Interviewer: The target is an IrrE N-terminal-like domain-containing protein: MTTSTSDEFATYLHPFRQLPNLQKRVLFVLKALPPDVQQDFLGDHRFRVELDNYEPGKGWTLFMPTPGPDGGGSRCVVLKPKLDAASEAFAQYVIAHEFAHAFLRNGGWGEITDVEEAADALAATWGFCRPVA

The starting design is a 92-residue minibinder: SLFEEAYEAFRKFHRKIYKLMRRLQSGKSSPREVVEELHDFLKENFPDASERLVELVESAYEAGTDDKKEVERFLEEALAIFWMDHYDVEEN

Folding the sequences together gives this model.
């Protein structure tokens, strides 16, 4: 089993070219994902990582809270630029938590009753526990 | 920090939007029921929500919106506004 290299992730990192801490943290989390999760994201054009560029009334891909019944819908992760100034632990947790949402959307309707707890649990298995304040 | 607290508030709101979207898409709740529930949730849990968010939710509530696609867009817009309001803390 092989892990993906940073070159495979280059497309995902481009939006963060002016935010070096956030860019580094996004790459770190991507490289820390299990190989099967990495391959799932690399093989799915719906998965993208973007900076927050929401404008009311324009199209954007941030949140369909679930894929449709057949697993359709967006898997785009949108991150706030202010995350660049956040602590390493918090930034990595947020990134992993959002990646967990993107991964879980493959299951469609599933048996998930608490999407935030499910995302935290999955991110924790990847090594990114929710920080305790 | 304010940023961490804003993210926790966002997680709470996102959890609710996710539940409502699932109920709407599965047909377990009507579009109107979904709008009413978000309206009540916002008032109960976020009494200091921005004017923009309150206006969106109140308008949908008062209109009695009952179209599935319109309510789906409404839920997405509400979440986006919340994201902008609570997660994007101003720096001066």
């Amino acid at each position: 089993m092989t892990t993906s290299t940073s070159d495979e992730f280059a497309t995902y990192l481009h939006p963060f070219r002016q935010l070096p801490n956030l860019q580094k943290r996004v790459l770190f989390v991507l490289k820390a994902l299990p190989p099967d999760v990495q391959q799932d994201f690399l093989g799915d054009h719906r998965f993208r990582v973007e900076l927050d560029n929401y404008e009311p009334g324009k199209g954007w891909t941030l949140f369909m809270p679930t894929p449709g019944p057949d697993g359709g819908g967006s898997r785009c992760v949108v991150l706030k630029p202010k995350l660049d100034a956040a602590s390493e632990a918090f930034a990595q947790y947020v990134i992993a938590h959002e990646f967990a949402h993107a991964f879980l959307r493959n299951g469609g309707w599933g048996e998930i009753t608490d999407v935030e707890e499910a995302a935290d649990a999955l991110a924790a298995t990847w090594g990114f526990c929710r920080p305790v304040a | 920090s304010l940023f961490e607290e804003a993210y926790e508030a966002f997680r709470k709101f996102h959890r609710k939007i996710y539940k409502l979207m699932r109920r709407l898409q599965s047909g377990k709740s009507s579009p109107r029921e979904v709008v009413e529930e978000l309206h009540d949730f916002l008032k109960e849990n976020f009494p200091d929500a921005s004017e923009r968010l309150v206006e969106l939710v109140e308008s949908a509530y008062e209109a009695g919106t009952d179209d599935k696609k319109e309510v789906e867009r409404f839920l997405e817009e509400a979440l986006a506004i919340f994201w902008m309001d609570h997660y994007d803390v101003e720096e001066n």

How does it sit?

Designer: Binder helix 1 runs from a hydrophobic patch around target F90, Y93 and V94, past acidic D114, E116 and D120, to W109. Binder helix 4 meets the target around Y54, W60 and K80. All the structures and outcomes here come from computer models, with no experimental testing.

Interviewer: What does S26->D/M84->Y do to the binder?

Designer: S26 has no lasting target contact, and M84 rests against target Y54. The design ranks higher and becomes the working design. D26 also lacks a steady partner, while Y84 keeps the Y54 contact. Pairing aromatic rings may help, though neither replacement is tried alone.

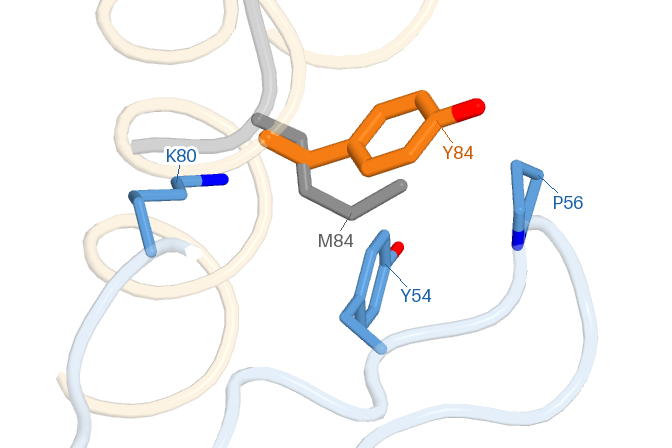
M84->Y near target Y54, P56 and K80, with the old side chain gray, the new one orange and target residues blue. In every panel, a dashed line is a polar contact in that particular model; a bond that most other predictions lack is treated as absent in the text.

Interviewer: And H14->K/R15->Y/D88->R?

Designer: H14 touches target H101 and hydrogen-bonds to E116, while R15 and D88 form salt bridges with target D114 and K82, respectively. This ranks worse. K14 pairs with target E98 and E116, but Y15 only leans on D114 and R88 hardly reaches the target. Losing the old bridges may outweigh the gain.

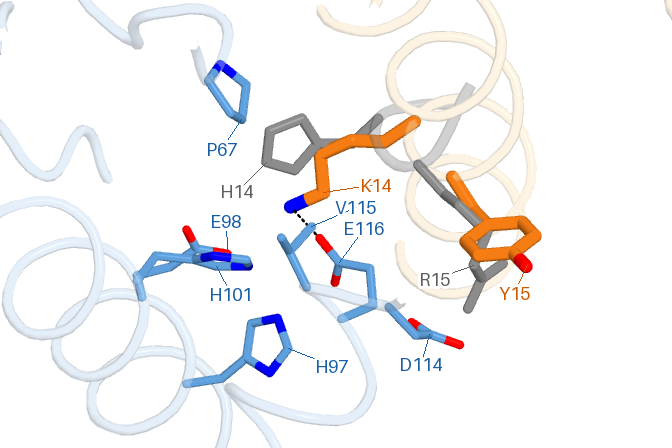
H14->K/R15->Y among target E98, H101, D114 and E116.

Interviewer: What about R15->F/R52->I/E76->G?

Designer: R15 bridges to target D114, R52 touches target P56, and E76 grazes target T66. The design ranks far lower, with no reliable placement on the target. Removing the charge pair could contribute, as could putting flexible glycine in a helix.

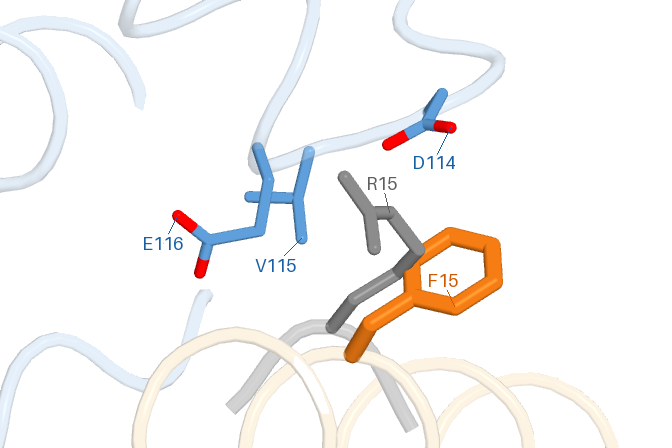
R15->F beside target D114, V115 and E116.

Interviewer: How does Y18->R fare?

Designer: Y18 lies against target P67, W109 and V115. The replacement is predicted to destabilize the complex greatly, and the binding arrangement becomes uncertain. That largely nonpolar patch probably suits a ring better than a charged side chain.

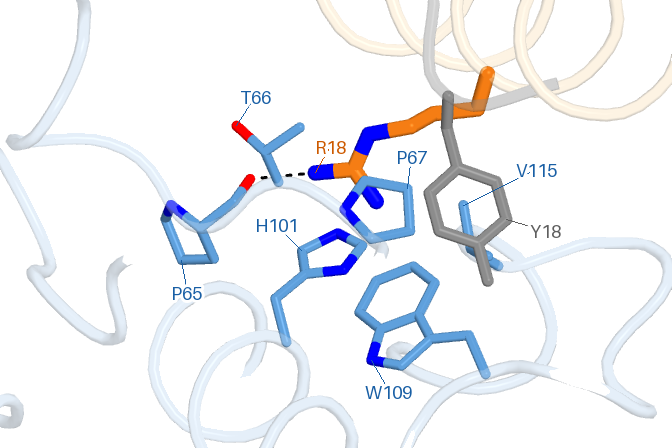
Y18->R near target P67, W109 and V115.

Interviewer: And Y7->N/D88->E?

Designer: Y7 covers target F90, Y93 and V94 and hydrogen-bonds to E98; binder D88 pairs with target K82. This ranks far worse, leaving no trustworthy structure. Glutamate preserves the charge at 88, so I suspect the small, polar asparagine, although the effects aren't separated.

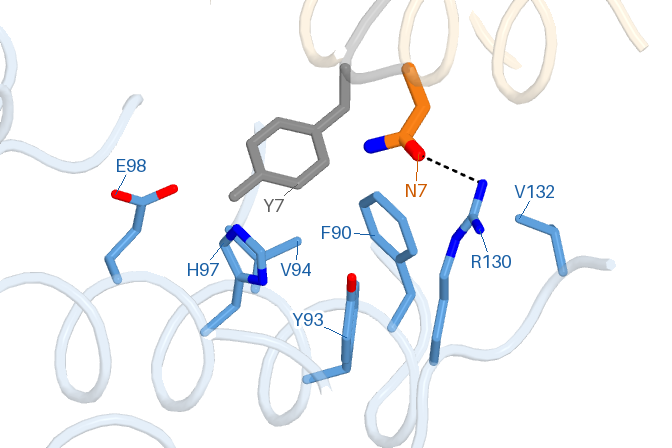
Y7->N beside target F90, Y93, V94 and E98.

Interviewer: What happens with A80->Y/E90->Q?

Designer: A80 touches target W60, and binder E90 skims target K82. The ranking hardly moves, so the working design stays. Y80 adds contact with target F63 and M64, including a hydrogen bond to the M64 backbone, while Q90 remains peripheral. The contacts don't explain why no gain follows.

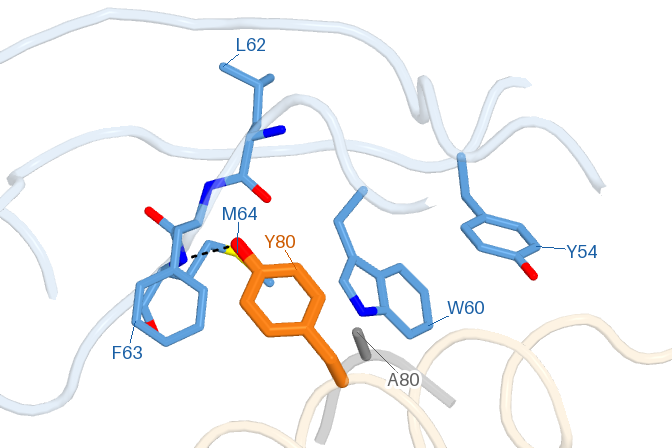
A80->Y near target W60, F63 and M64.

Interviewer: What about R15->H alone?

Designer: R15 lies along target D114 and E116, forming a salt bridge with D114. The histidine version is expected to be a weaker binder. It touches both residues, but a hydrogen bond replaces the bridge. Histidine is mostly uncharged at neutral pH, which likely suits this acidic spot less well.

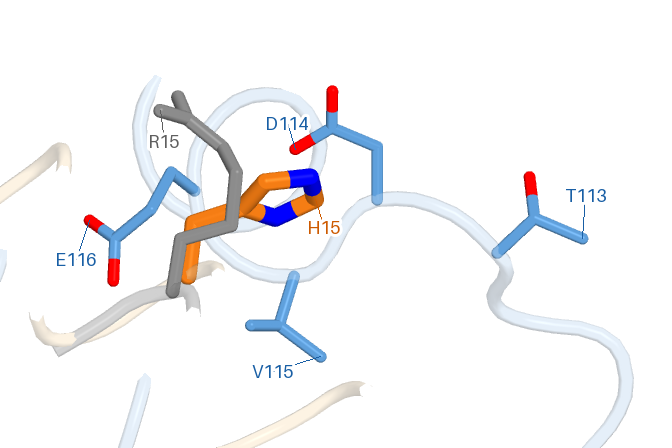
R15->H beside target D114 and E116.

Interviewer: And E8->W/R15->K?

Designer: E8 pairs with target R130, and R15 with target D114. This ranks better, and both replacements carry forward. W8 lies against target Y93 and R130, while K15 keeps the D114 bridge. The binder shifts, bringing its R11 to target Y93 and H97 but breaking Y7's hydrogen bond to target E98. Tryptophan's broad face may offer more than the old charge pair.

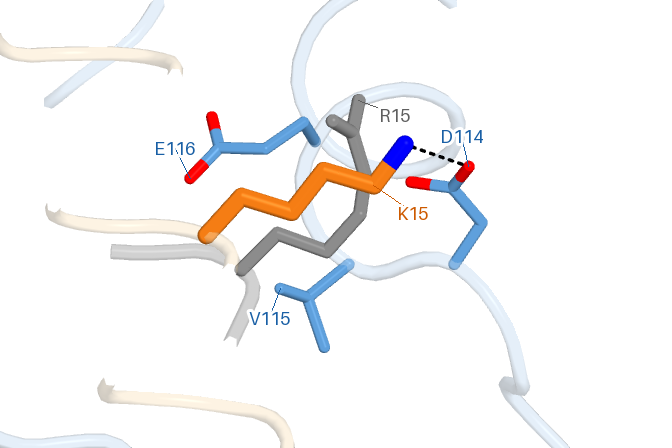
R15->K near target D114, V115 and E116.

Interviewer: How about Y7->L/K15->Q?

Designer: Y7 now rests on target F90 and V94, and K15 bridges to target D114. The result ranks much lower and cannot be placed with confidence. Leucine gives up the aromatic ring and glutamine the charge; either loss could matter.

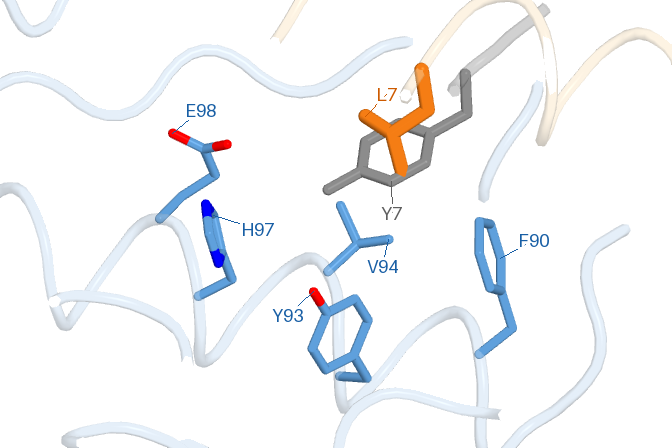
Y7->L among target F90, Y93 and V94.

Interviewer: What does W8->E do?

Designer: W8 covers target Y93 and R130. Going back to glutamate ranks far worse. The binder shifts, restoring the bridge to target R130 and Y7's bond to target E98, but R11 loses its bond to target Y93. This isolates tryptophan's value with K15 present, and suggests its packing outweighs those restored polar contacts.

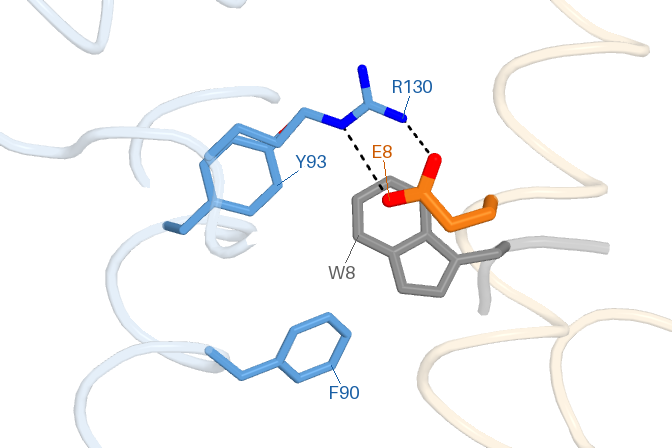
W8->E beside target F90, Y93 and R130.

Interviewer: And H14->R?

Designer: In the working design, H14 only brushes target F63 and E116. Arginine is predicted to stabilize the complex, and it is kept. It bridges target E98 and E116 and hydrogen-bonds to H101, while a shift brings binder R22 and Q25 into hydrogen bonds with the target loop around W109. Its long reach and positive tip appear well matched to the two acids.

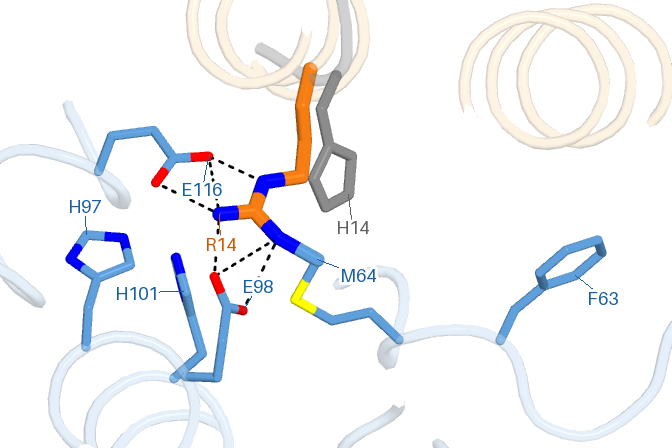
H14->R among target E98, H101 and E116.

Interviewer: What about Y18->F/A80->N?

Designer: Y18 touches target P67 and V115 and hydrogen-bonds to R105 and the P65 backbone; binder A80 meets target W60 and F63. The design ranks about level and isn't adopted. F18 sits against target P65, H101 and V115, and N80 just grazes target W60. The ring at 18 seems more important than its hydroxyl, unless the replacements offset each other.

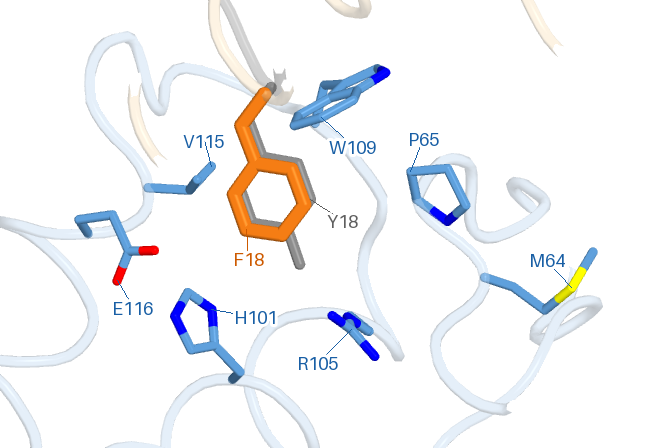
Y18->F near target P65, H101, R105 and V115.

Interviewer: How does Y7->W/K15->R/A80->N fare?

Designer: Y7 contacts target F90 and V94, K15 pairs with target D114, and A80 touches target W60 and F63. This ranks higher and becomes the working design. W7 extends its coverage to target Y93, H97 and E98, R15 retains the bridge, and N80 makes little contact. Binder R11 also gains a bridge to target E117. The larger ring is a plausible cause, but it isn't isolated.

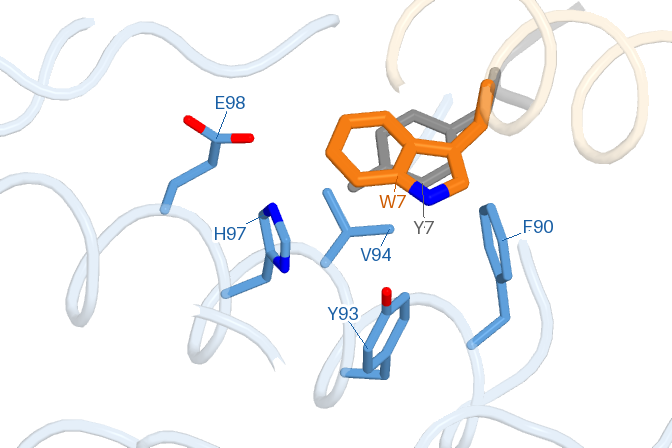
Y7->W beside target F90, Y93, V94, H97 and E98.

Interviewer: And F3->A/E4->K/R14->K?

Designer: F3 nestles among target K80, K82, L83 and F90, and E4 touches F90 too. R14 bridges target E98 and E116 and hydrogen-bonds to H97 and H101. A much weaker binder is expected. A3 scarcely reaches the target, K4 still touches F90, and K14 keeps the bridges without the histidine bonds. Lost packing and lost hydrogen bonds could both contribute.

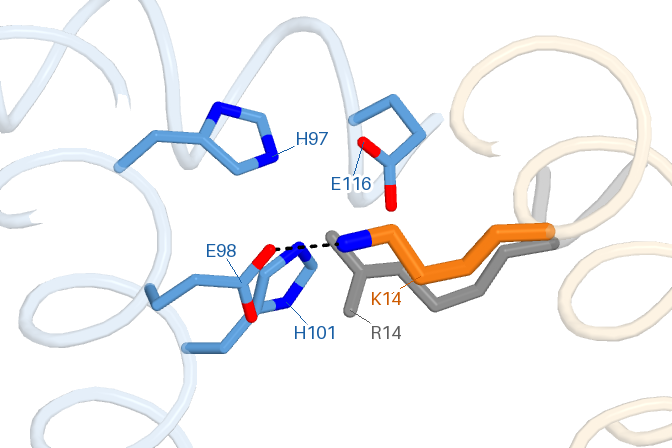
R14->K among target H97, E98, H101 and E116.

Interviewer: What happens with E4->D/Y87->E?

Designer: E4 rests on target F90, and Y87 on target K80. The design ranks lower. D4 keeps its contact, while E87 touches target Y54 and bridges to K80 but sits near D52. Binder W83 also loses its hydrogen bond to that aspartate. Repulsion between the acids may outweigh the new bridge.

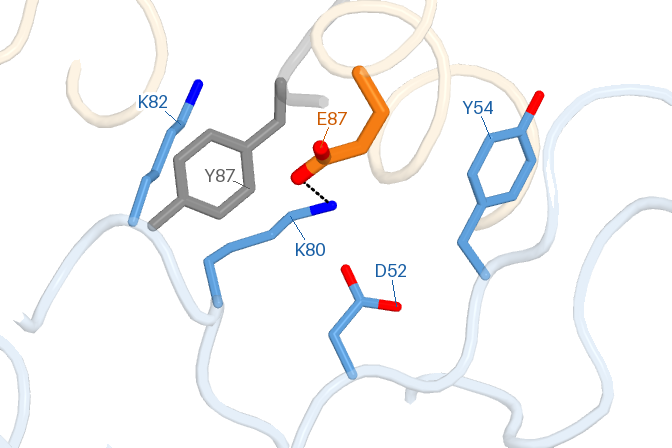
Y87->E near target D52, Y54 and K80, with the old binder overlaid on the new pose.

Interviewer: How about E4->F/Y84->N?

Designer: E4 touches target F90; Y84 lies against target Y54 and D52, hydrogen-bonding to the latter. This ranks far worse. F4 reaches target F90 and A133, but N84 merely skims target K80, and binder K19 loses its bridge to target D114. Losing the ring at 84 is a likely cause, though F4 may share responsibility.

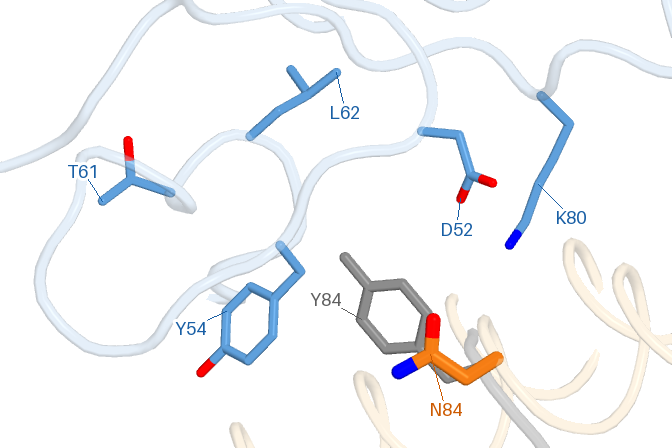
Y84->N beside target D52, Y54 and K80.

Interviewer: And E4->A/W7->Y/Y18->R?

Designer: E4 meets target F90, W7 spans the target helix from F90 to E98, and Y18 contacts target P67, H101, W109 and V115. Together the replacements are predicted to destabilize the complex. A4 still touches F90, Y7 covers less but hydrogen-bonds to E98, and R18 meets target M64 and V115. Reduced aromatic packing is a reasonable explanation, consistent with Y18->R alone.

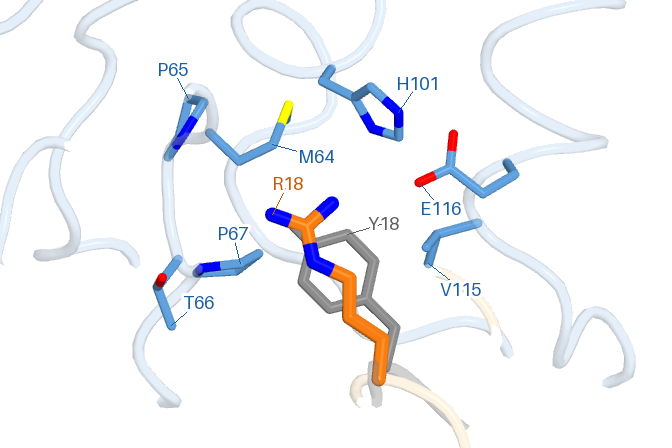
Y18->R near target M64, P67, H101 and V115.

Interviewer: What does R15->E/N80->M do?

Designer: R15 bridges to target D114, while N80 lightly touches target W60 and T61. This ranks worse. M80 finds target Y54, but E15 puts a negative charge beside D114. Turning attraction into repulsion is the likely cost.

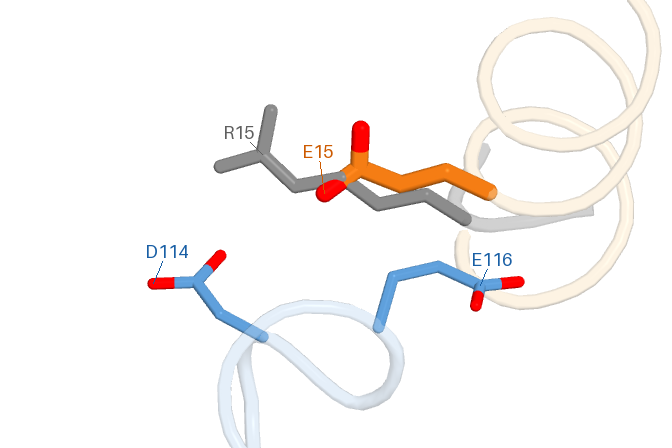
R15->E beside target D114 and E116.

Interviewer: Which design ranks best overall?

Designer: The one carrying Y7->W/E8->W/H14->R/S26->D/A80->N/M84->Y, with position 15 back at arginine. It ranks far better than the start, and its interface is confidently predicted.

Its sequence is: SLFEEAWWAFRKFRRKIYKLMRRLQDGKSSPREVVEELHDFLKENFPDASERLVELVESAYEAGTDDKKEVERFLEEALNIFWYDHYDVEEN

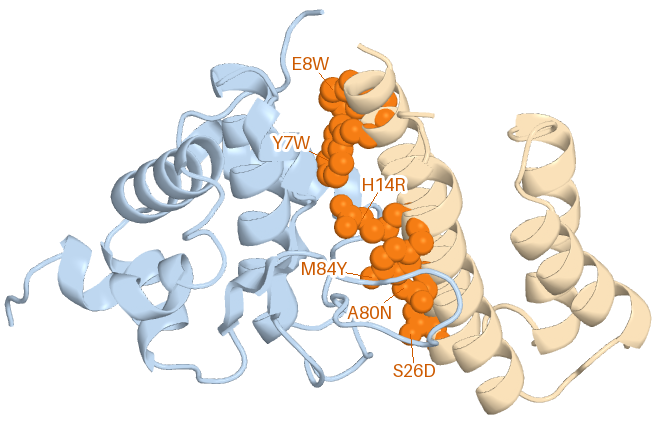
The whole final complex, with the target pale blue, the binder pale orange and side chains that differ from the start as orange spheres.

Interviewer: So what does this target want from a binder?

Designer: The predictions favor aromatic packing on either side of a positively charged stretch of helix 1. Binder F3, W7 and W8 cover the region around target F90 and Y93, while tyrosine or phenylalanine at 18 meets target V115. Between them, R11 pairs with target E117 and D120, R14 with target E98 and E116, and arginine or lysine at 15 with target D114. On helix 4, aromatic W83, Y84 and Y87 cover the area around target D52, Y54 and K80, whereas position 80 appears tolerant.

They disfavor designs that remove the positive charge at 15, put arginine at 18, place an acid at 87 or give up those rings, although much of that evidence comes from combined replacements. Position 8 gives the clearest warning against trading broad aromatic contact for a salt bridge.